Designing a nanobody against a prophage maintenance system killer protein

Target, the prophage maintenance system killer protein from Pseudomonadota (possibly one domain of it): MIDDELVALIHQTVLADEAGLKGRADMARLDGALSRIANWRQYENLEDIYEIAALYAQAIAKAHAFPDGNKRTALLTMLTYLDLQGISIAADQGLDDLIVSLAAGETDFKQLAETLRRLDKE

Starting nanobody, numbered sequentially along the chain: QVQLVESGGGLVQAGGSLRLSCAASGYTSSIAIMGWFRQAPGKEREGVAAMLLRSGMILYADSVKGRFTISRDKGKNTVYLQMDSLKPEDTATYYCAAYEWLGFDNSTWHWGQGTQVTVSS

The predicted pose of the binder on its target:
Amino acid sequence: MIDDELVALIHQTVLADEAGLKGRADMARLDGALSRIANWRQYENLEDIYEIAALYAQAIAKAHAFPDGNKRTALLTMLTYLDLQGISIAADQGLDDLIVSLAAGETDFKQLAETLRRLDKE
Amino acid sequence: QVQLVESGGGLVQAGGSLRLSCAASGYTSSIAIMGWFRQAPGKEREGVAAMLLRSGMILYADSVKGRFTISRDKGKNTVYLQMDSLKPEDTATYYCAAYEWLGFDNSTWHWGQGTQVTVSS
């Protein structure tokens, strides 16, 4: 499981400016989001790596654990999980738009997982 | 067990350069990420730079992008942090960190002892 230290590192890499205003993560919200992921994986017997990766993106994008950069942190955490599983997805047009749609509730993590699976096969 | 040894810290004038080294030893086959964190007195530890060892993907904190460069020495599990254009706000204890990934739900961080970097104006 990706832990809160790794997510916090990823968030530090997405800050653009005025880091002092954006630097304070709400660690309770982040830990809550990561716990919900673990519970989903256990109770739903979720084993598909693309679905798990997409679940990281959904949970982080919706957790509001950071004052800024939640969607970019969600994207990079998802890609990092895939890399840890041996999957590299090339820099792609539209993944950031998919995270926006996911955060807005227009799509869900299973729809995102199908896109990830297709991109890996390409 | 994984052991991390940092070196290269010291005192430097603003605008100067330092190169930090971190050698990983022990059972290193499951190390997936190596990187650098820093902590100034009275502040929380923050990420500086990291490398995903499988893909070579590199992550930099925005505050150091363009000034710091992470690299690795193939075969020795050694990573470096070249720090150029140093500023007083870069003053901190710098820690090497290694992320061990043993599979699905099994991961842990390994930390070095830290090396002091002091940038004077």

Every structure and binding effect described here is a computational prediction, not a measurement.

1. Problem: How do the binder's CDR3 edits N106Y and T108V look for binding? Solution: Promising: predicted binding improves. N106 only grazes target M1, and neither new side chain makes a lasting contact. Nearby, binder F104 gains packing against target M1 and Y56, while binder Y99 loses it against target L84. The pair may help indirectly by shaping the loop. Both edits are carried forward.

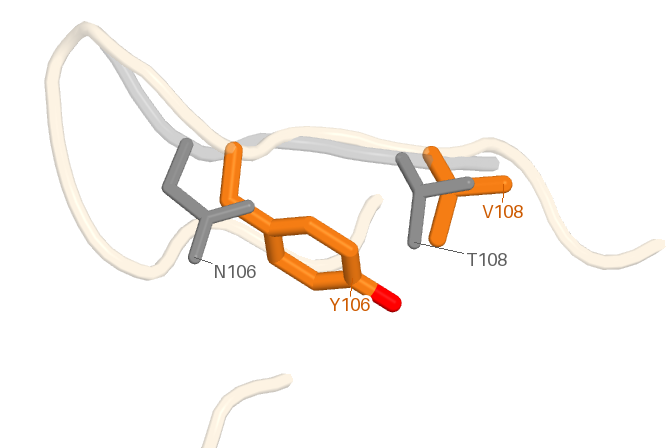
N106Y and T108V, with old side chains in gray and new ones in orange; target residues, blue in these close-ups, are too distant to appear here. These views use one predicted model apiece and draw its polar contacts as dashes; some don't hold up in repeat predictions, and the text doesn't count them.

2. Problem: With A32M in CDR1 and R54K in CDR2, is the candidate better, worse or the same as the best design so far? Solution: Worse, by prediction. M32 adds packing against target L84, but K54 keeps none of arginine's contacts: a salt bridge to target D83, hydrogen bonds to its backbone and to S88, and packing on D83 and G86. Binder D105 also loses its salt bridge to target R41. Positive charge alone seems unable to replace arginine's branched tip.

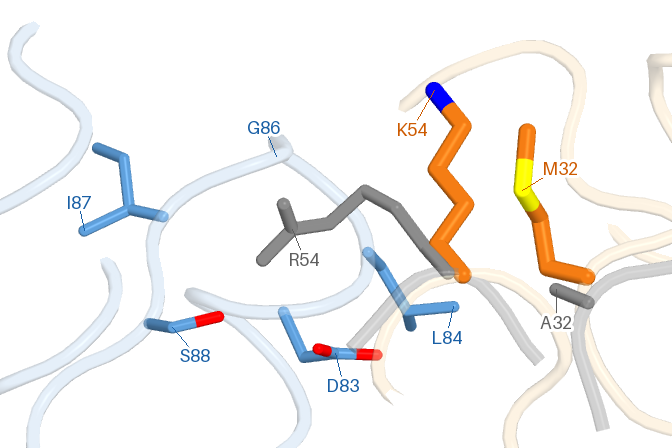
R54K and A32M beside target D83, L84, G86 and S88.

3. Problem: Would S29D in CDR1 and F104I in CDR3 hurt the binder's grip? Solution: Yes, they are expected to weaken it. Position 29 makes no steady contact either way. I104 keeps the backbone hydrogen bond with target M1 and stays against R41, but loses the ring's packing on M1, I52 and Y56. Either edit could be responsible.

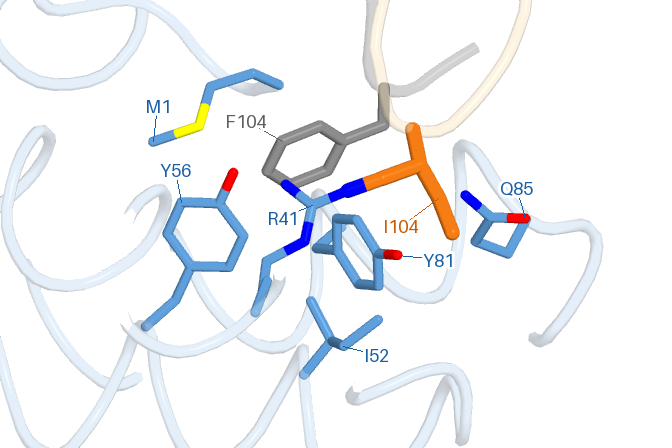
F104I near target M1, R41, I52 and Y56.

4. Problem: How do L59P in CDR2 and F104N look for binding? Solution: Poor; modelled binding deteriorates. L59 rests against target T13, which proline hardly reaches, and proline may also strain the binder's strand. N104 trades the ring's packing for hydrogen bonds to target Y81 and Q85. The two effects cannot be separated.

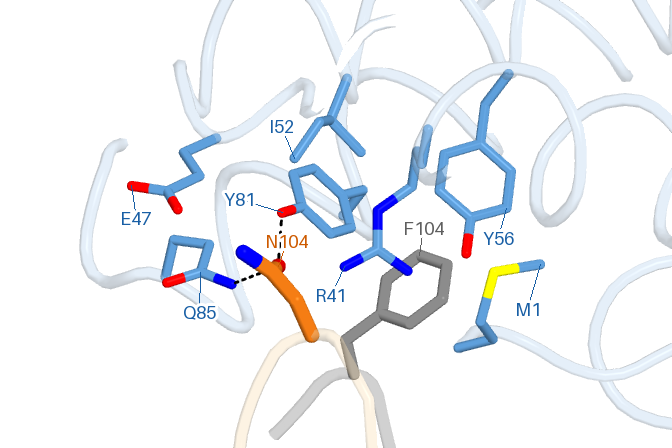
F104N near target M1, R41, Y81 and Q85.

5. Problem: Is F104S alone better, worse or the same? Solution: About the same, in the prediction. Serine gives up packing on target M1, R41, I52 and Y56, but keeps the backbone bond with M1 and hydrogen-bonds to R41. These polar contacts may compensate, so the ring is not indispensable. With no gain, F104 stays.

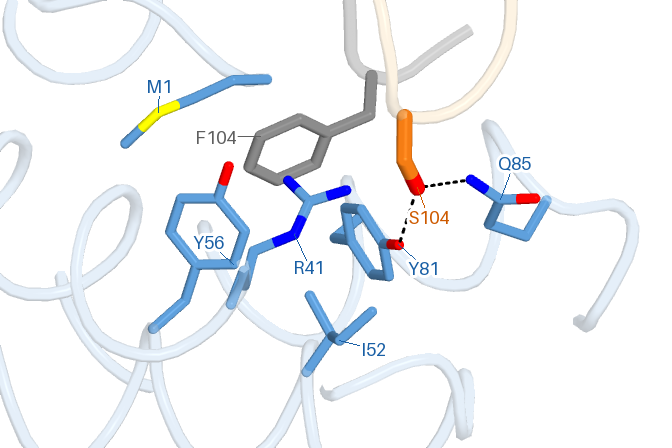
F104S near target M1, R41, I52 and Y56.

6. Problem: Would L59E hurt the binder's grip? Solution: Yes, predicted binding falls sharply. Glutamate still lies against target T13, and binder G47 even gains a backbone hydrogen bond to target Q12, so the contacts do not explain the drop. A plausible cause is the cost of placing a charge near the target's hydrophobic I10 and L76.

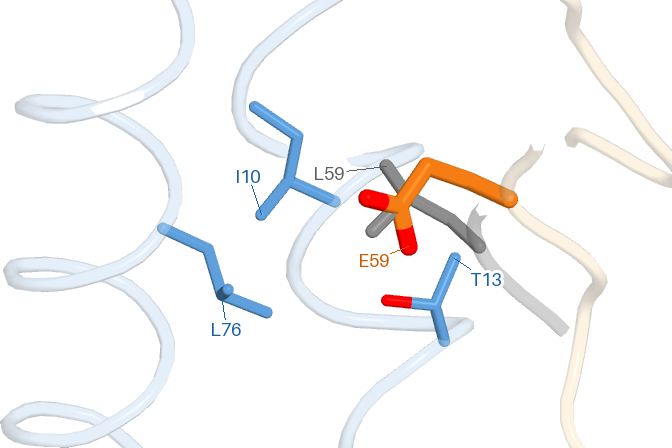
L59E beside target I10, T13 and L76.

7. Problem: How do S55Q in CDR2 and F104H look for binding? Solution: Unfavorable; computed binding declines. Q55 keeps serine's hydrogen bond to target D83, adds another to S88 and packs against both. H104 hydrogen-bonds to target R41 but loses packing on M1, I52 and Y56. Extra hydrogen bonds do not guarantee a gain, though the responsible edit is unclear.

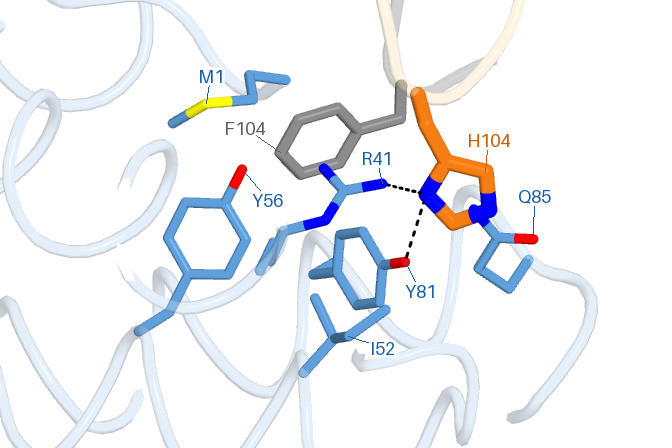
F104H near target M1, R41, I52 and Y56.

8. Problem: Is the candidate with D105N and S107T, both in CDR3, better, worse or the same? Solution: It is predicted to be worse. T107 preserves serine's hydrogen bond to the backbone of target M1. Neutral N105, however, gives up the salt bridge to target R41 and only brushes it. The lost charge pair is the likelier cause.

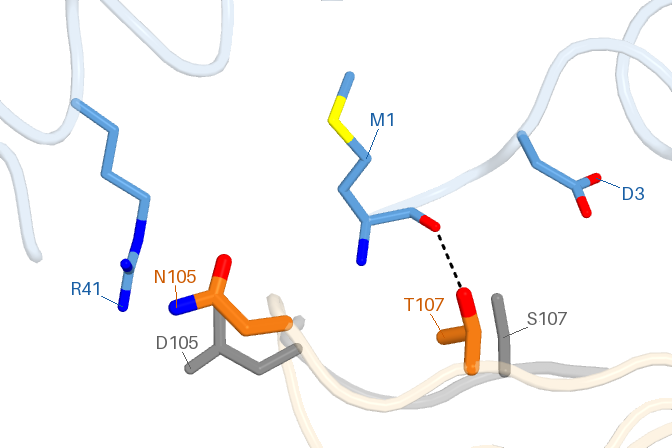
D105N and S107T beside target M1, D3 and R41.

9. Problem: Would S29D together with M57L in CDR2 hurt the binder's grip? Solution: Yes, the modelled grip weakens. D29 again makes no steady contact, and L57 loses methionine's faint touch on target T80. Binder F104 also stops packing on target M1, R41 and Y56, for reasons the edited positions do not reveal.

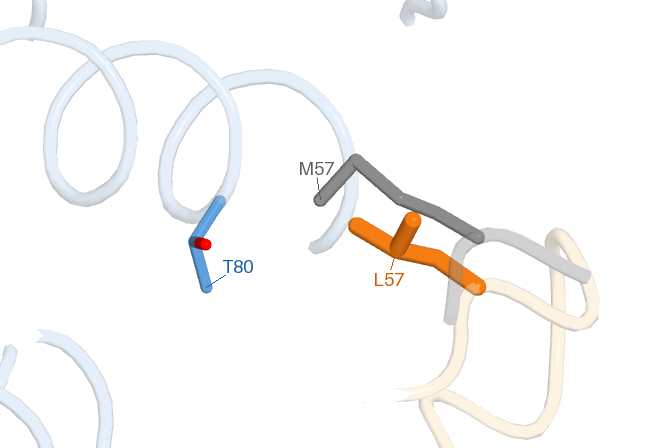
M57L near target T80.

10. Problem: How do the CDR2 edits L52N and R54S look for binding? Solution: Very poor; predicted binding deteriorates greatly. The binder adopts a different pose. L52 had packed on target D83, whereas N52 hydrogen-bonds to target Q12, and S54 retains nothing of arginine's network around D83, G86 and S88. Together, the original residues probably hold CDR2 in place.

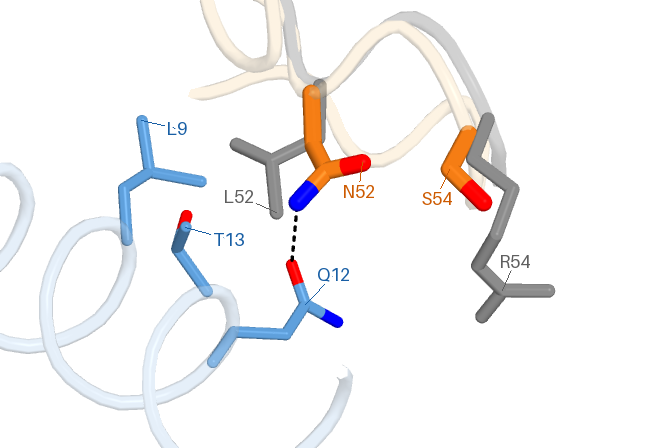
R54S and L52N near target L9, Q12 and T13, with the old binder laid onto the new pose.

11. Problem: Is R54H alone better, worse or the same? Solution: Far worse, by prediction. Histidine still packs on target D83 and G86 and hydrogen-bonds to the G86 backbone, but the salt bridge and the bonds to the D83 backbone and S88 disappear. This single edit suggests that the site needs arginine's reach, charge and hydrogen bonding together.

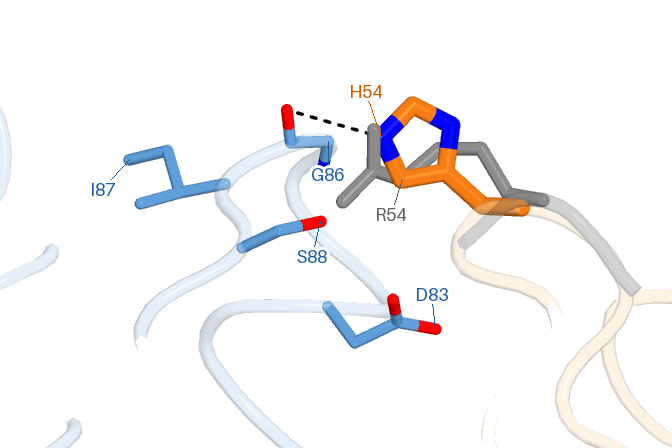
R54H beside target D83, G86 and S88.

12. Problem: Would Y99R in CDR3 hurt the binder's grip? Solution: Yes, it is expected to. Tyrosine lightly touches target M1, I2, D3, L6 and L84. Arginine forms a salt bridge with D3 and a hydrogen bond to the M1 backbone, but binder F104 loses its own bond to M1 and its packing on M1 and R41. The new contacts may come at the expense of the loop's fit.

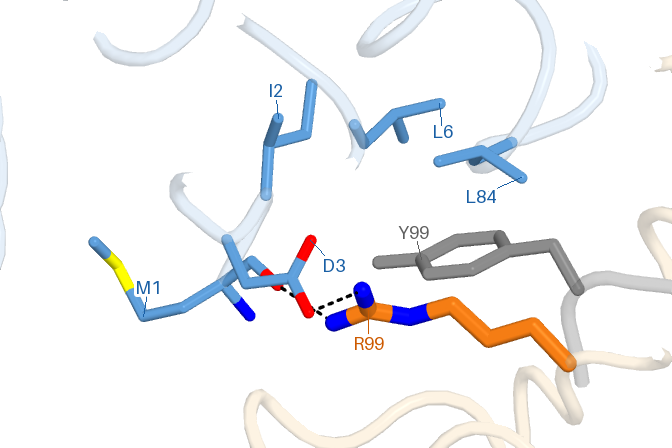
Y99R beside target M1, I2, D3, L6 and L84.

13. Problem: How do S55I and S107G look for binding? Solution: Very poor; computed binding drops steeply. Both remove a hydroxyl. I55 packs on target D83 without hydrogen-bonding to it, and G107 loses the bond to the target M1 backbone. Binder W101 and F104 also lose contacts with M1, although binder D105 gains a backbone bond there. Either serine, or both, may matter.

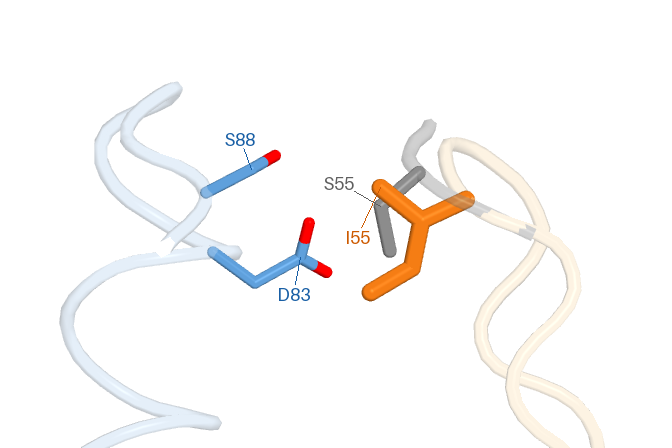
S55I beside target D83 and S88.

14. Problem: Is the Y99N and F104M candidate better, worse or the same? Solution: It is predicted to be much worse. Of tyrosine's light contacts, N99 retains only target D3. M104 leaves target M1, I52 and Y56, instead packing on E47 and bonding through its backbone to R41. Removing both rings probably unsettles CDR3 around the target's N-terminus.

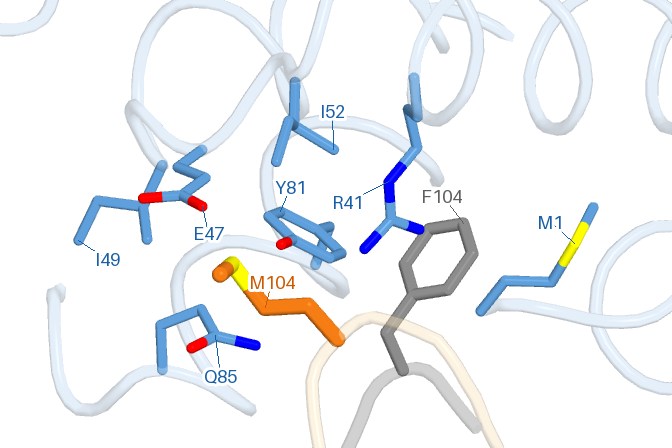
F104M near target M1, R41, E47 and I52.

15. Problem: Would M57F hurt the binder's grip? Solution: No, it is predicted to improve it. Methionine only skims target T80, whereas phenylalanine packs against L76 on the same helix. The broad, rigid ring apparently covers a hydrophobic surface that neither methionine nor leucine engages. M57F joins the best design so far.

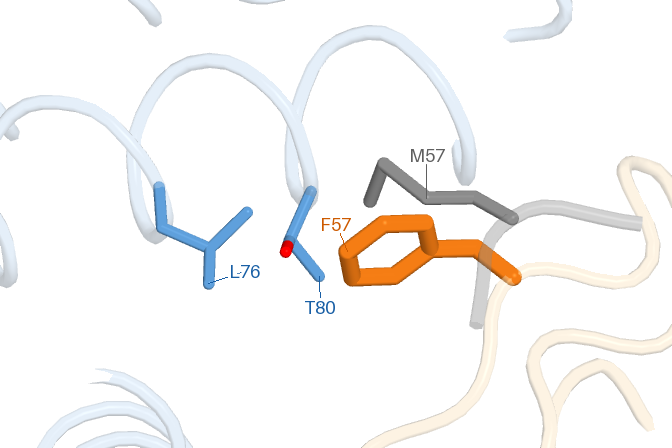
M57F beside target L76 and T80.

16. Problem: How does F104L look for binding? Solution: Poor; modelled binding deteriorates. In this background, F104 packs on target M1, I37, A38, R41, I52 and Y56. Leucine loses that packing and the backbone bond with M1, leaving a backbone bond to R41. Binder W101 also loses a hydrogen bond to target Q85. Leucine seems to offer neither the ring's fit nor serine's polar compensation.

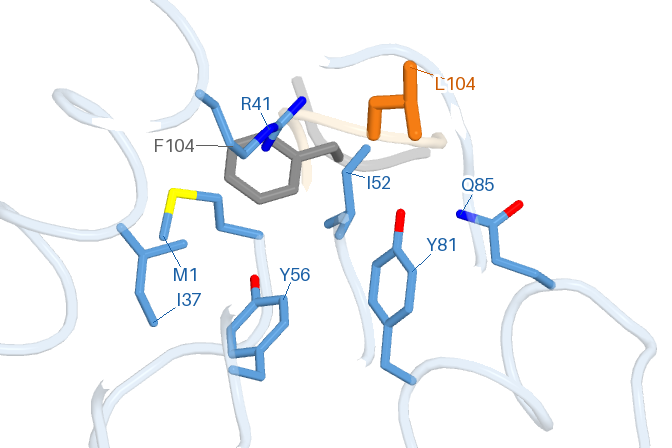
F104L near target M1, I37, R41, I52 and Y56.

17. Problem: With I58L in CDR2 and W109K in CDR3, is the candidate better, worse or the same? Solution: Better, by prediction. Position 58 just grazes target T13 either way. W109 hydrogen-bonds to target D3 and packs on L6, while K109 forms salt bridges with D3 and E5. Binder Y99 shifts its hydrogen bond from target M1 to D3, and binder I33 leaves target L6. Matching this acidic patch is the likely benefit, although W109K is not tested alone. Both edits are kept.

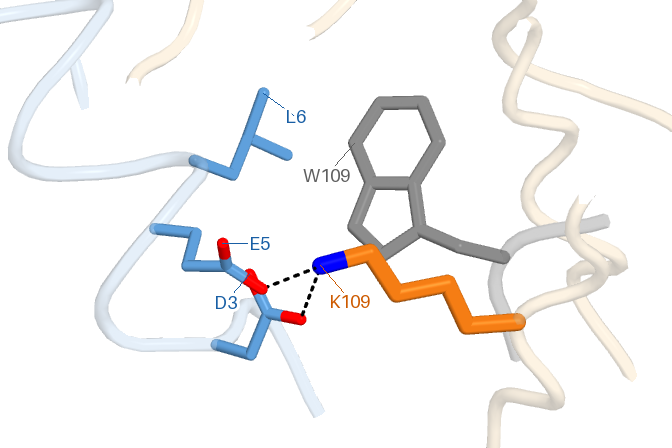
W109K beside target D3, E5 and L6.

The best design overall carries M57F, I58L, N106Y, T108V and W109K. It is predicted to bind far better than the starting nanobody, with a confidently modelled interface.

Final sequence: QVQLVESGGGLVQAGGSLRLSCAASGYTSSIAIMGWFRQAPGKEREGVAAMLLRSGFLLYADSVKGRFTISRDKGKNTVYLQMDSLKPEDTATYYCAAYEWLGFDYSVKHWGQGTQVTVSS

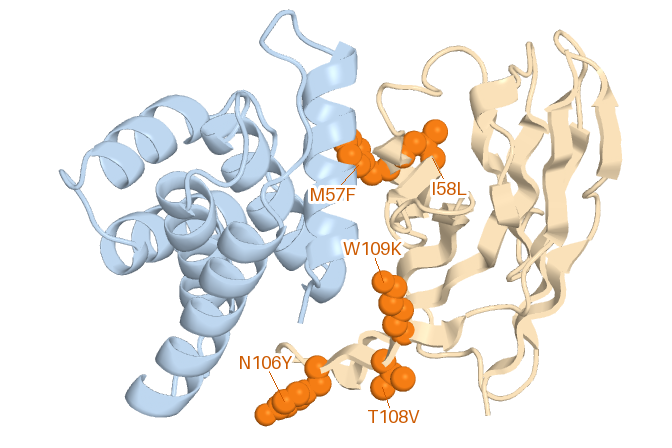
The final complex, with the target in pale blue, the binder in pale orange and side chains that differ from the start as orange spheres.

What does this target want from a binder? In CDR2, the predictions favor arginine at 54 and a hydrogen-bonding serine at 55 facing target D83, with hydrophobic side chains alongside: L52 against target T80 and D83, F57 against L76, and L59 against L9, I10 and T13.

In CDR3, they favor aromatic Y99 and W101 against target L6, M1, Y81 and L84, and a hydroxyl at 107 for the target M1 backbone. Phenylalanine suits position 104, though serine is tolerated. Charges do best when matched: binder D105 with target R41, and binder K109 and framework R45 with the target's acidic D3 and E5 patch. Y106 and V108 help as a pair, apparently indirectly.

The predictions argue against replacing R54, placing a negative charge at 59, or using arginine at 99 or leucine at 104. Less directly, they also discourage neutralizing D105 or removing the hydroxyls at 55 and 107.